# Antibody mutations against a toluene dioxygenase ferredoxin

The target is the toluene 1,2-dioxygenase system ferredoxin subunit from Thermaceae.

Target sequence: MWVPVARLEQFENGRLVVRVEGEKTPVLLLYTGEEVFAIADVCTHDKNPLSDGPLDLTPGAETIQCTRHGARFNLRTGKATLPAPRPVKVYPARLEDGQVWLEV

Starting Fv, numbered sequentially along each chain: VH: EVQLVESGGGLVQPGGSLRLSCAASGFTLGKYLIHWVRQAPGQGLEWVAYIYDEWDTISYADSVKGRFTISADTSKNTAYLQMNSLRAEDTAVYYCAREPEDDDPYLGYFVFDYWGQGTLVTVSS VL: DIQMTQSPSSLSASVGDRVTITCRASQSIDDDLAWYQQKPGKAPKLLIYSVDNLQSGVPSRFSGSRSGTDFTLTISSLQPEDFATYYCQQFDSDTGGYTFGQGTKVEIK

All structures and binding outcomes here come from computation, not measurement.

## Contacts around target H45, P85 and R86

The first variant combines Y to D at position H:52 with F to Y at position L:91 (H: and L: mark the antibody's heavy and light chains; unprefixed residues are the target's). Predicted affinity falls. In the starting design, our baseline, H:Y52 rests against R86 and L:F91 against H45. The variant cannot be placed reliably, and neither mutation can be singled out.

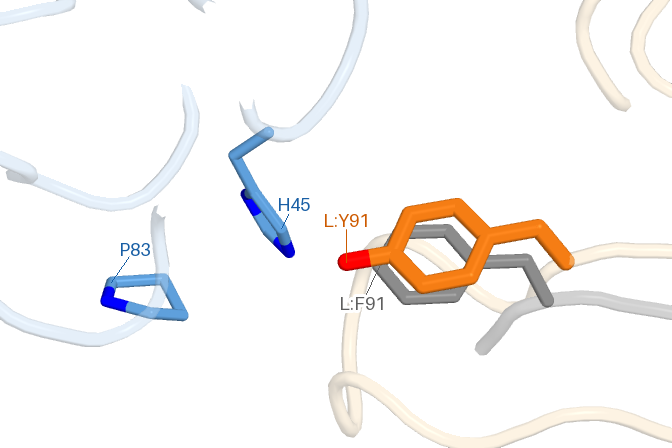
F to Y at position L:91 near H45 and P83, with the old side chain gray, the new one orange and target residues blue. Here and below, any dashes link polar atoms that lie close in one sampled model; the text counts only contacts that most of the models share.

Next come Y to H at position H:50 and Y to W at position H:52, and computed binding goes down. The original tyrosines lie against P85 and R86, respectively. Both replacements are aromatic, so aromaticity alone seems insufficient, though the uncertain pose leaves the cause open.

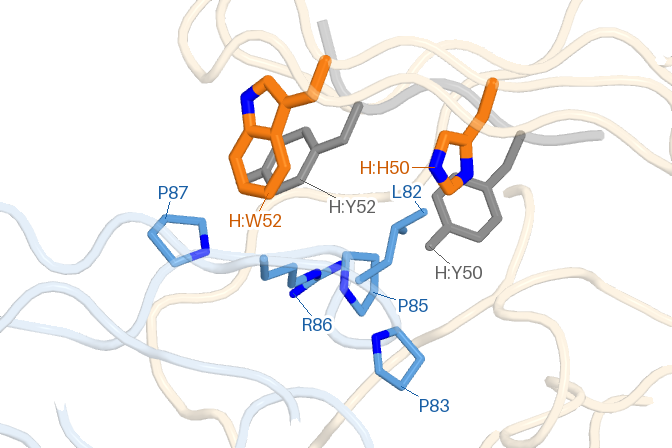
Y to H at position H:50 and Y to W at position H:52, beside P85, R86 and P87.

With L to D at position H:33, predicted affinity falls. The leucine covers P85 and R86. Aspartate might look like a partner for arginine, but no dependable pose emerges; plausibly, burying a charge beside proline costs too much.

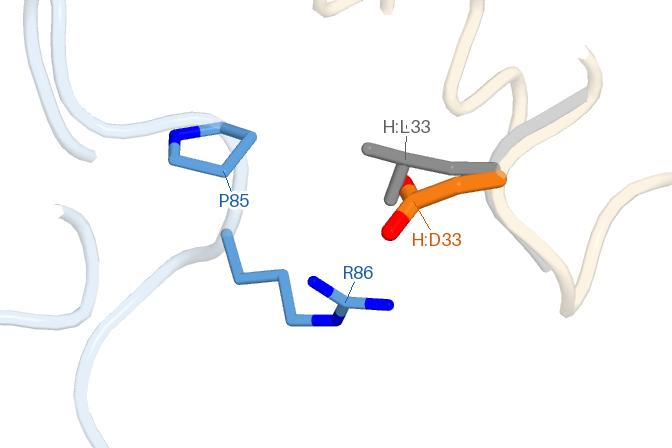
L to D at position H:33 near P85 and R86, with the variant overlaid on the earlier pose.

Mutating D to T at position L:32 sends computed binding down. The aspartate only grazes K47, and the new arrangement is unresolved. Opposite charges attract even without close contact, which may be what threonine gives up.

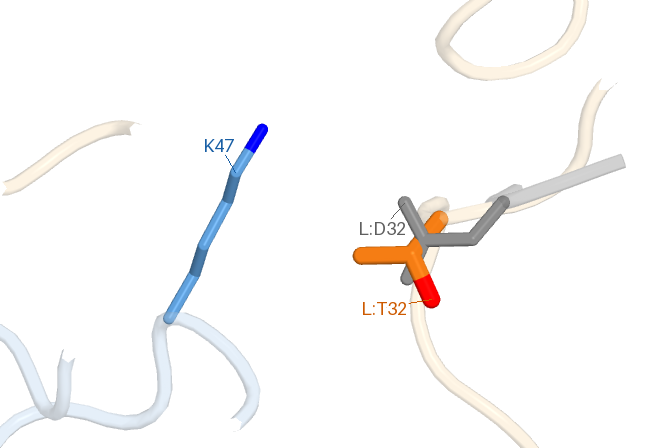
D to T at position L:32, next to K47.

S to G at position L:93 leaves predicted affinity about level, so the baseline stays. Serine hydrogen-bonds through its backbone to H45 and H69 and leans on D46. Glycine keeps only the H45 bond, suggesting the other contacts contribute little.

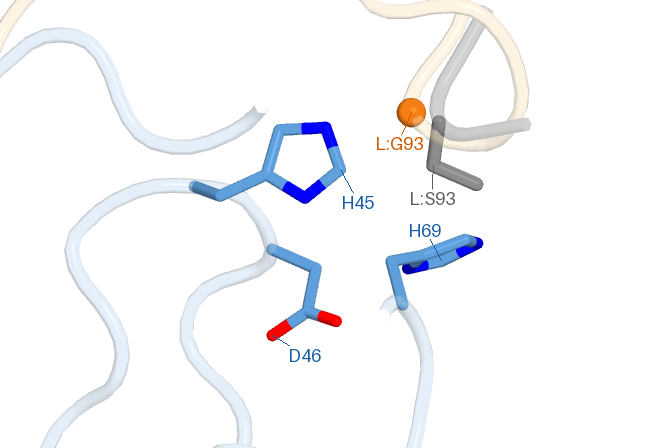
S to G at position L:93, with H45, D46 and H69.

For Y to R at position H:52, computed binding goes down. Tyrosine offers R86 a flat, neutral surface, whereas arginine would bring a like charge. Repulsion is a reasonable guess, but the model settles on no clear pose.

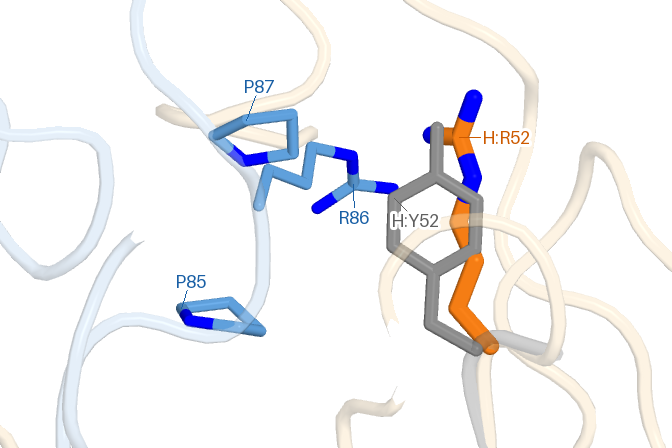
Y to R at position H:52 near P85, R86 and P87, with the variant overlaid on the earlier pose.

After E to D at position H:99, predicted affinity is essentially unchanged, and the mutation is not kept. The shorter acid preserves the salt bridge to R86. The backbones of H:D99 and H:P100 gain hydrogen bonds to that arginine, while L:S93 loses its bond to H69. The charge appears to matter more than the length.

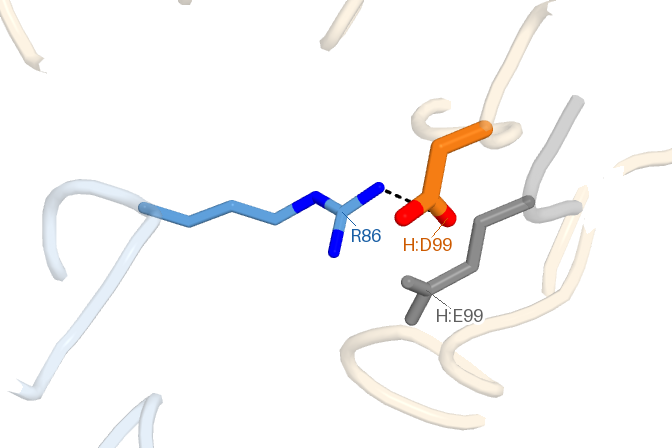
E to D at position H:99, beside R86.

With F to W at position L:91, predicted affinity rises. Phenylalanine lies against H45, while the larger indole also reaches D46, probably covering more of this loop. This variant becomes the baseline.

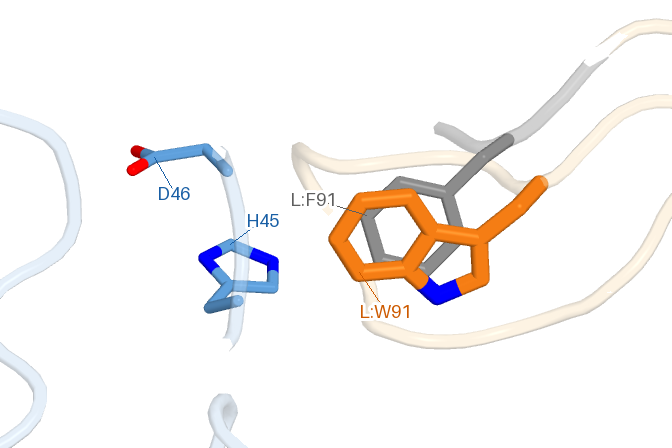
F to W at position L:91, with H45 and D46.

On that baseline, Y to R at position H:52 makes computed binding go down sharply. Again a ring against R86 is exchanged for a positive charge, and again the placement is unreliable. The light-chain tryptophan evidently does not compensate.

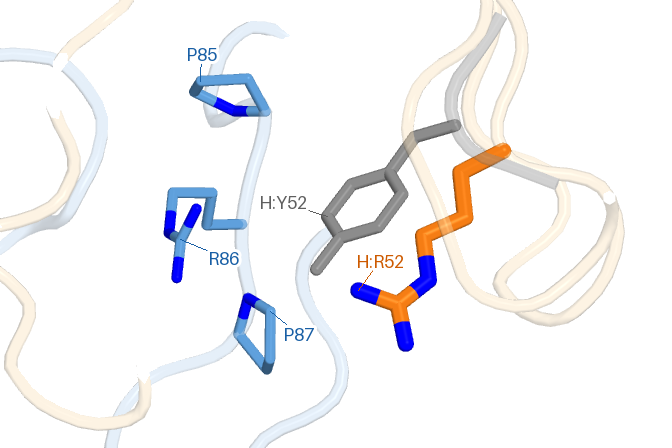
Y to R at position H:52, shown with P85, R86 and P87.

## Around target K47 and P85

D to L at position L:32 brings a large fall in predicted affinity. In this baseline the aspartate forms a salt bridge with K47, which leucine cannot do. The variant's pose is uncertain, but the results with both threonine and leucine point to a need for the negative charge.

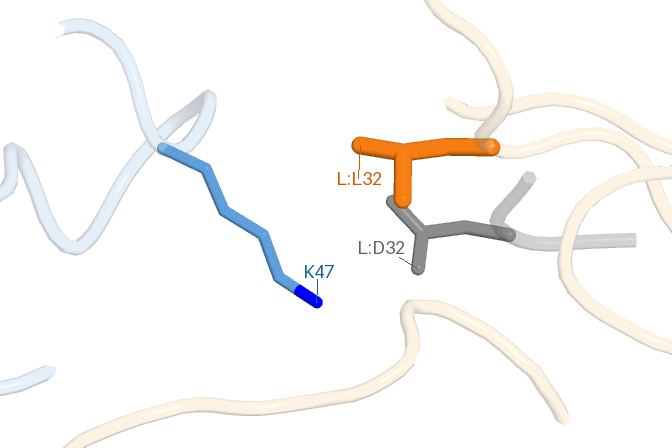
D to L at position L:32, next to K47.

Computed binding goes down with F to M at position H:110. The phenylalanine only brushes T44, H45, K47 and R86, and methionine yields no trustworthy pose. Such light contacts do not explain the loss; perhaps the rigid ring helps shape CDR-H3.

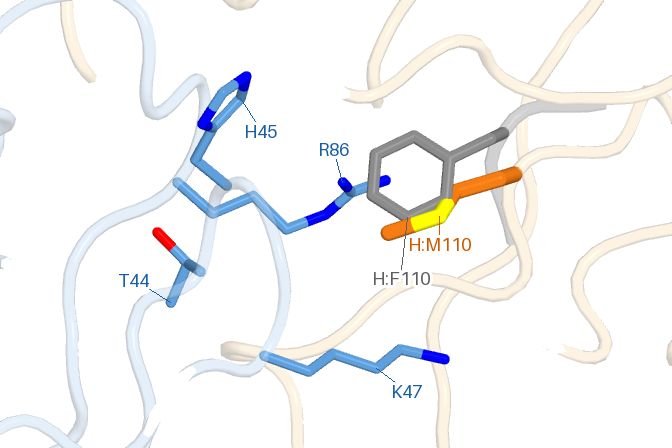
F to M at position H:110, among T44, H45, K47 and R86.

When the mutation is Y to A at position H:50, predicted affinity falls. Aromatic rings stack well against proline, and alanine is presumably too small to replace tyrosine over P85. There is no reliable pose to confirm this.

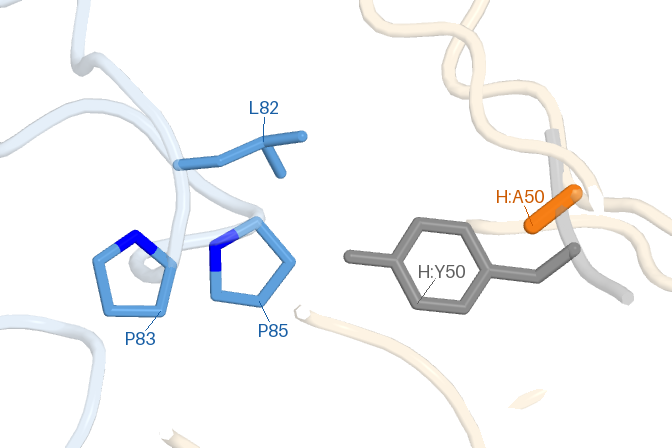
Y to A at position H:50, near L82, P83 and P85.

## The CDR3 loops and their neighbors

W to K at position L:91 sends computed binding up by a large margin. Tryptophan lies against H45 and D46. Lysine still lies along H45, but also hydrogen-bonds to it through its own backbone and reaches the backbone of H45 with its side chain. Elsewhere, H:F110 settles against H45 and P85 and H:S59 meets L82, while L:S93 loses its bond to H45.

A slim, flexible chain ending in a hydrogen-bond donor may suit this loop better than a bulky ring, letting neighbors close in. This is the new baseline.

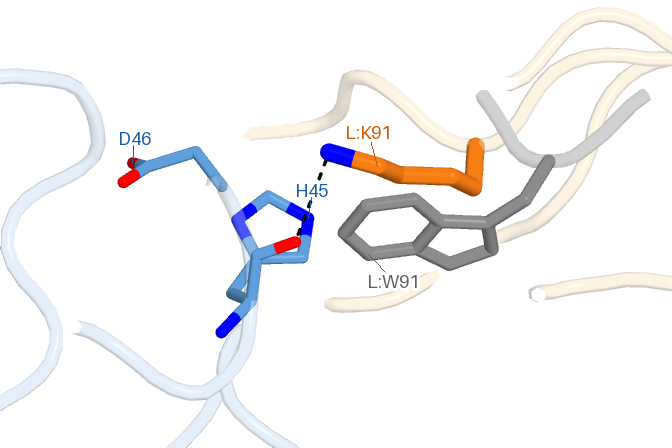
W to K at position L:91, with H45 and D46.

Pairing D to N at position H:104 with Y to W at position H:106 makes predicted affinity rise. H:D104 skims K24, and asparagine skims both K24 and T25. Tryptophan covers the same P87, V88 and K89 stretch as tyrosine, possibly more fully. The contacts change too little to explain the gain or assign it to either mutation. Both are carried forward.

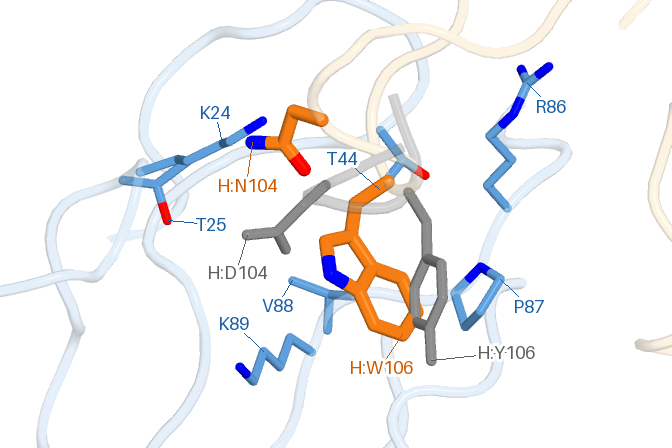
D to N at position H:104 and Y to W at position H:106, with K24, T25, P87, V88 and K89.

T to N at position H:57 together with K to W at position L:91 makes computed binding go down steeply. H:T57 rests on P85 and hydrogen-bonds to its backbone; asparagine bonds to the backbones of A84 and P85 and leans on L82 instead. L:W91 still touches H45 but lacks the lysine's hydrogen bonds. Also gone are the H:W55 backbone bond to K79 and the contacts of H:S59 with L82 and H:F110 with H45. This pair cannot show what asparagine does alone.

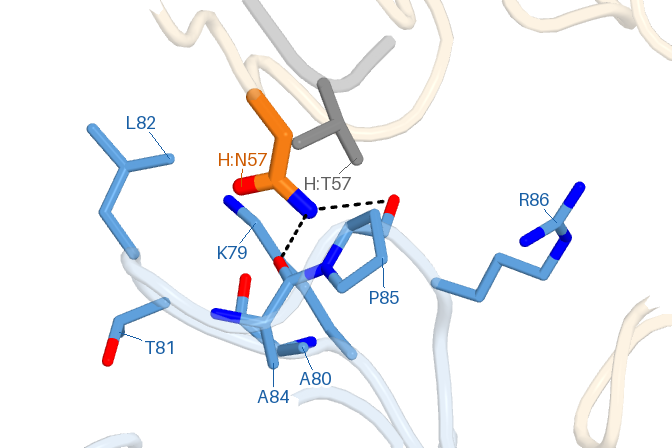
T to N at position H:57, near K79, L82, A84 and P85.

Predicted affinity falls a long way with F to K at position H:110 plus D to S at position L:30. H:F110 sits against H45 and P85. Lysine there keeps H45 and bonds to its backbone, but leaves P85 and brings a positive charge close to K47. Meanwhile L:K91 loses its own bond to the H45 backbone, hinting at competition between the lysines. L:D30 has only a faint contact with D46, and serine has no consistent one. The contacts cast suspicion on H:K110, though the mutations are not separated.

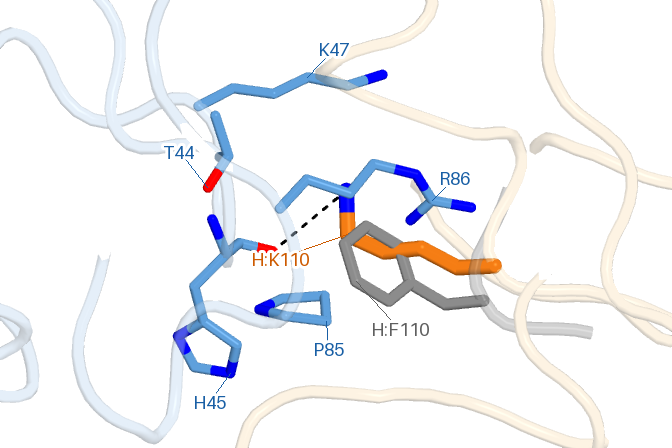
F to K at position H:110, surrounded by T44, H45, K47, P85 and R86.

K to W at position L:91, on its own, produces a large fall in predicted affinity. Tryptophan touches H45 and P85 but makes none of the lysine's hydrogen bonds. H:L33 also slips off P85, and L:D92 loses a hydrogen bond to H69. This reversal could by itself account for the loss seen alongside H:N57.

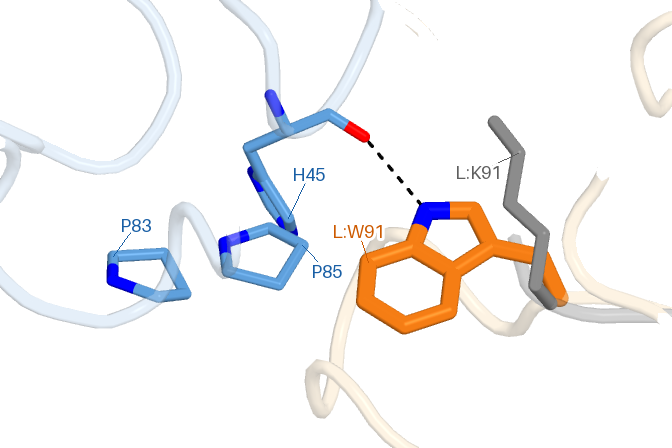
K to W at position L:91 near H45, P83 and P85, with the old binder overlaid on the new pose.

With L to M at position H:33 and K to W at position L:91, computed binding goes far down. Methionine covers P85 and R86 as leucine does. This time tryptophan does hydrogen-bond to the H45 backbone, although the bond from its own backbone is missing. H:D102 gains a salt bridge to K24, and L:S93 and L:D94 gain hydrogen bonds to H45 and H69. However, H:F110 leaves H45 and P85, and H:S59 leaves L82. Reaching the H45 backbone is apparently not enough, and the fit of the surrounding residues probably matters too. Methionine's own effect remains unknown.

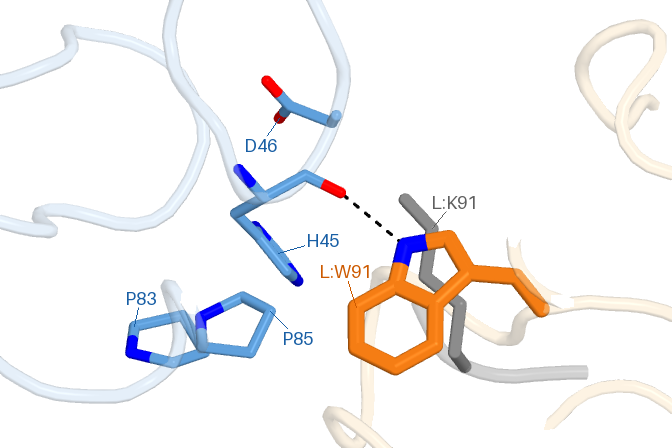
K to W at position L:91, with H45, D46, P83 and P85.

## The interface as a whole

The best design carries F to K at position L:91, D to N at position H:104 and Y to W at position H:106. Its predicted affinity is far above that of the start, and its interface is modelled with confidence.

Final Fv: VH: EVQLVESGGGLVQPGGSLRLSCAASGFTLGKYLIHWVRQAPGQGLEWVAYIYDEWDTISYADSVKGRFTISADTSKNTAYLQMNSLRAEDTAVYYCAREPEDDNPWLGYFVFDYWGQGTLVTVSS VL: DIQMTQSPSSLSASVGDRVTITCRASQSIDDDLAWYQQKPGKAPKLLIYSVDNLQSGVPSRFSGSRSGTDFTLTISSLQPEDFATYYCQQKDSDTGGYTFGQGTKVEIK

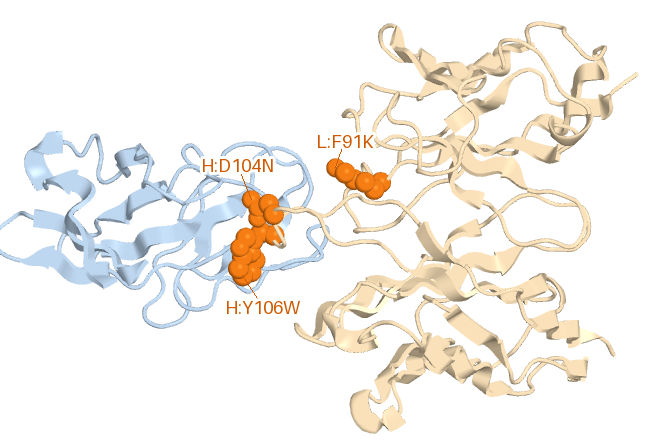
The final complex, with the target pale blue, the binder pale orange and side chains that differ from the start as orange spheres.

At target H45, the predictions favor lysine at L:91, lying along the histidine and hydrogen-bonding to it, with the ring of H:F110 alongside. Around P85 and R86, they favor keeping nonpolar and aromatic surfaces: H:L33, H:Y50 and H:Y52. H:W106 covers P87 through K89, though its benefit is established only together with H:N104. H:W55 against K79 and P87, and H:L107 against V42 and T44, also contribute contacts but are untested.

The predictions also favor acids facing the target's basic residues: aspartate at L:32 for K47, and either glutamate or aspartate at H:99 for R86. L:93 tolerates glycine.

Going by these models, avoid arginine at H:52, aspartate at H:33, neutral replacements at L:32, and giving up the rings at H:50 or H:110. Lysine at H:110, close to K47, is also suspect, and tryptophan at L:91 is a poor substitute for lysine even though it outperforms the original phenylalanine.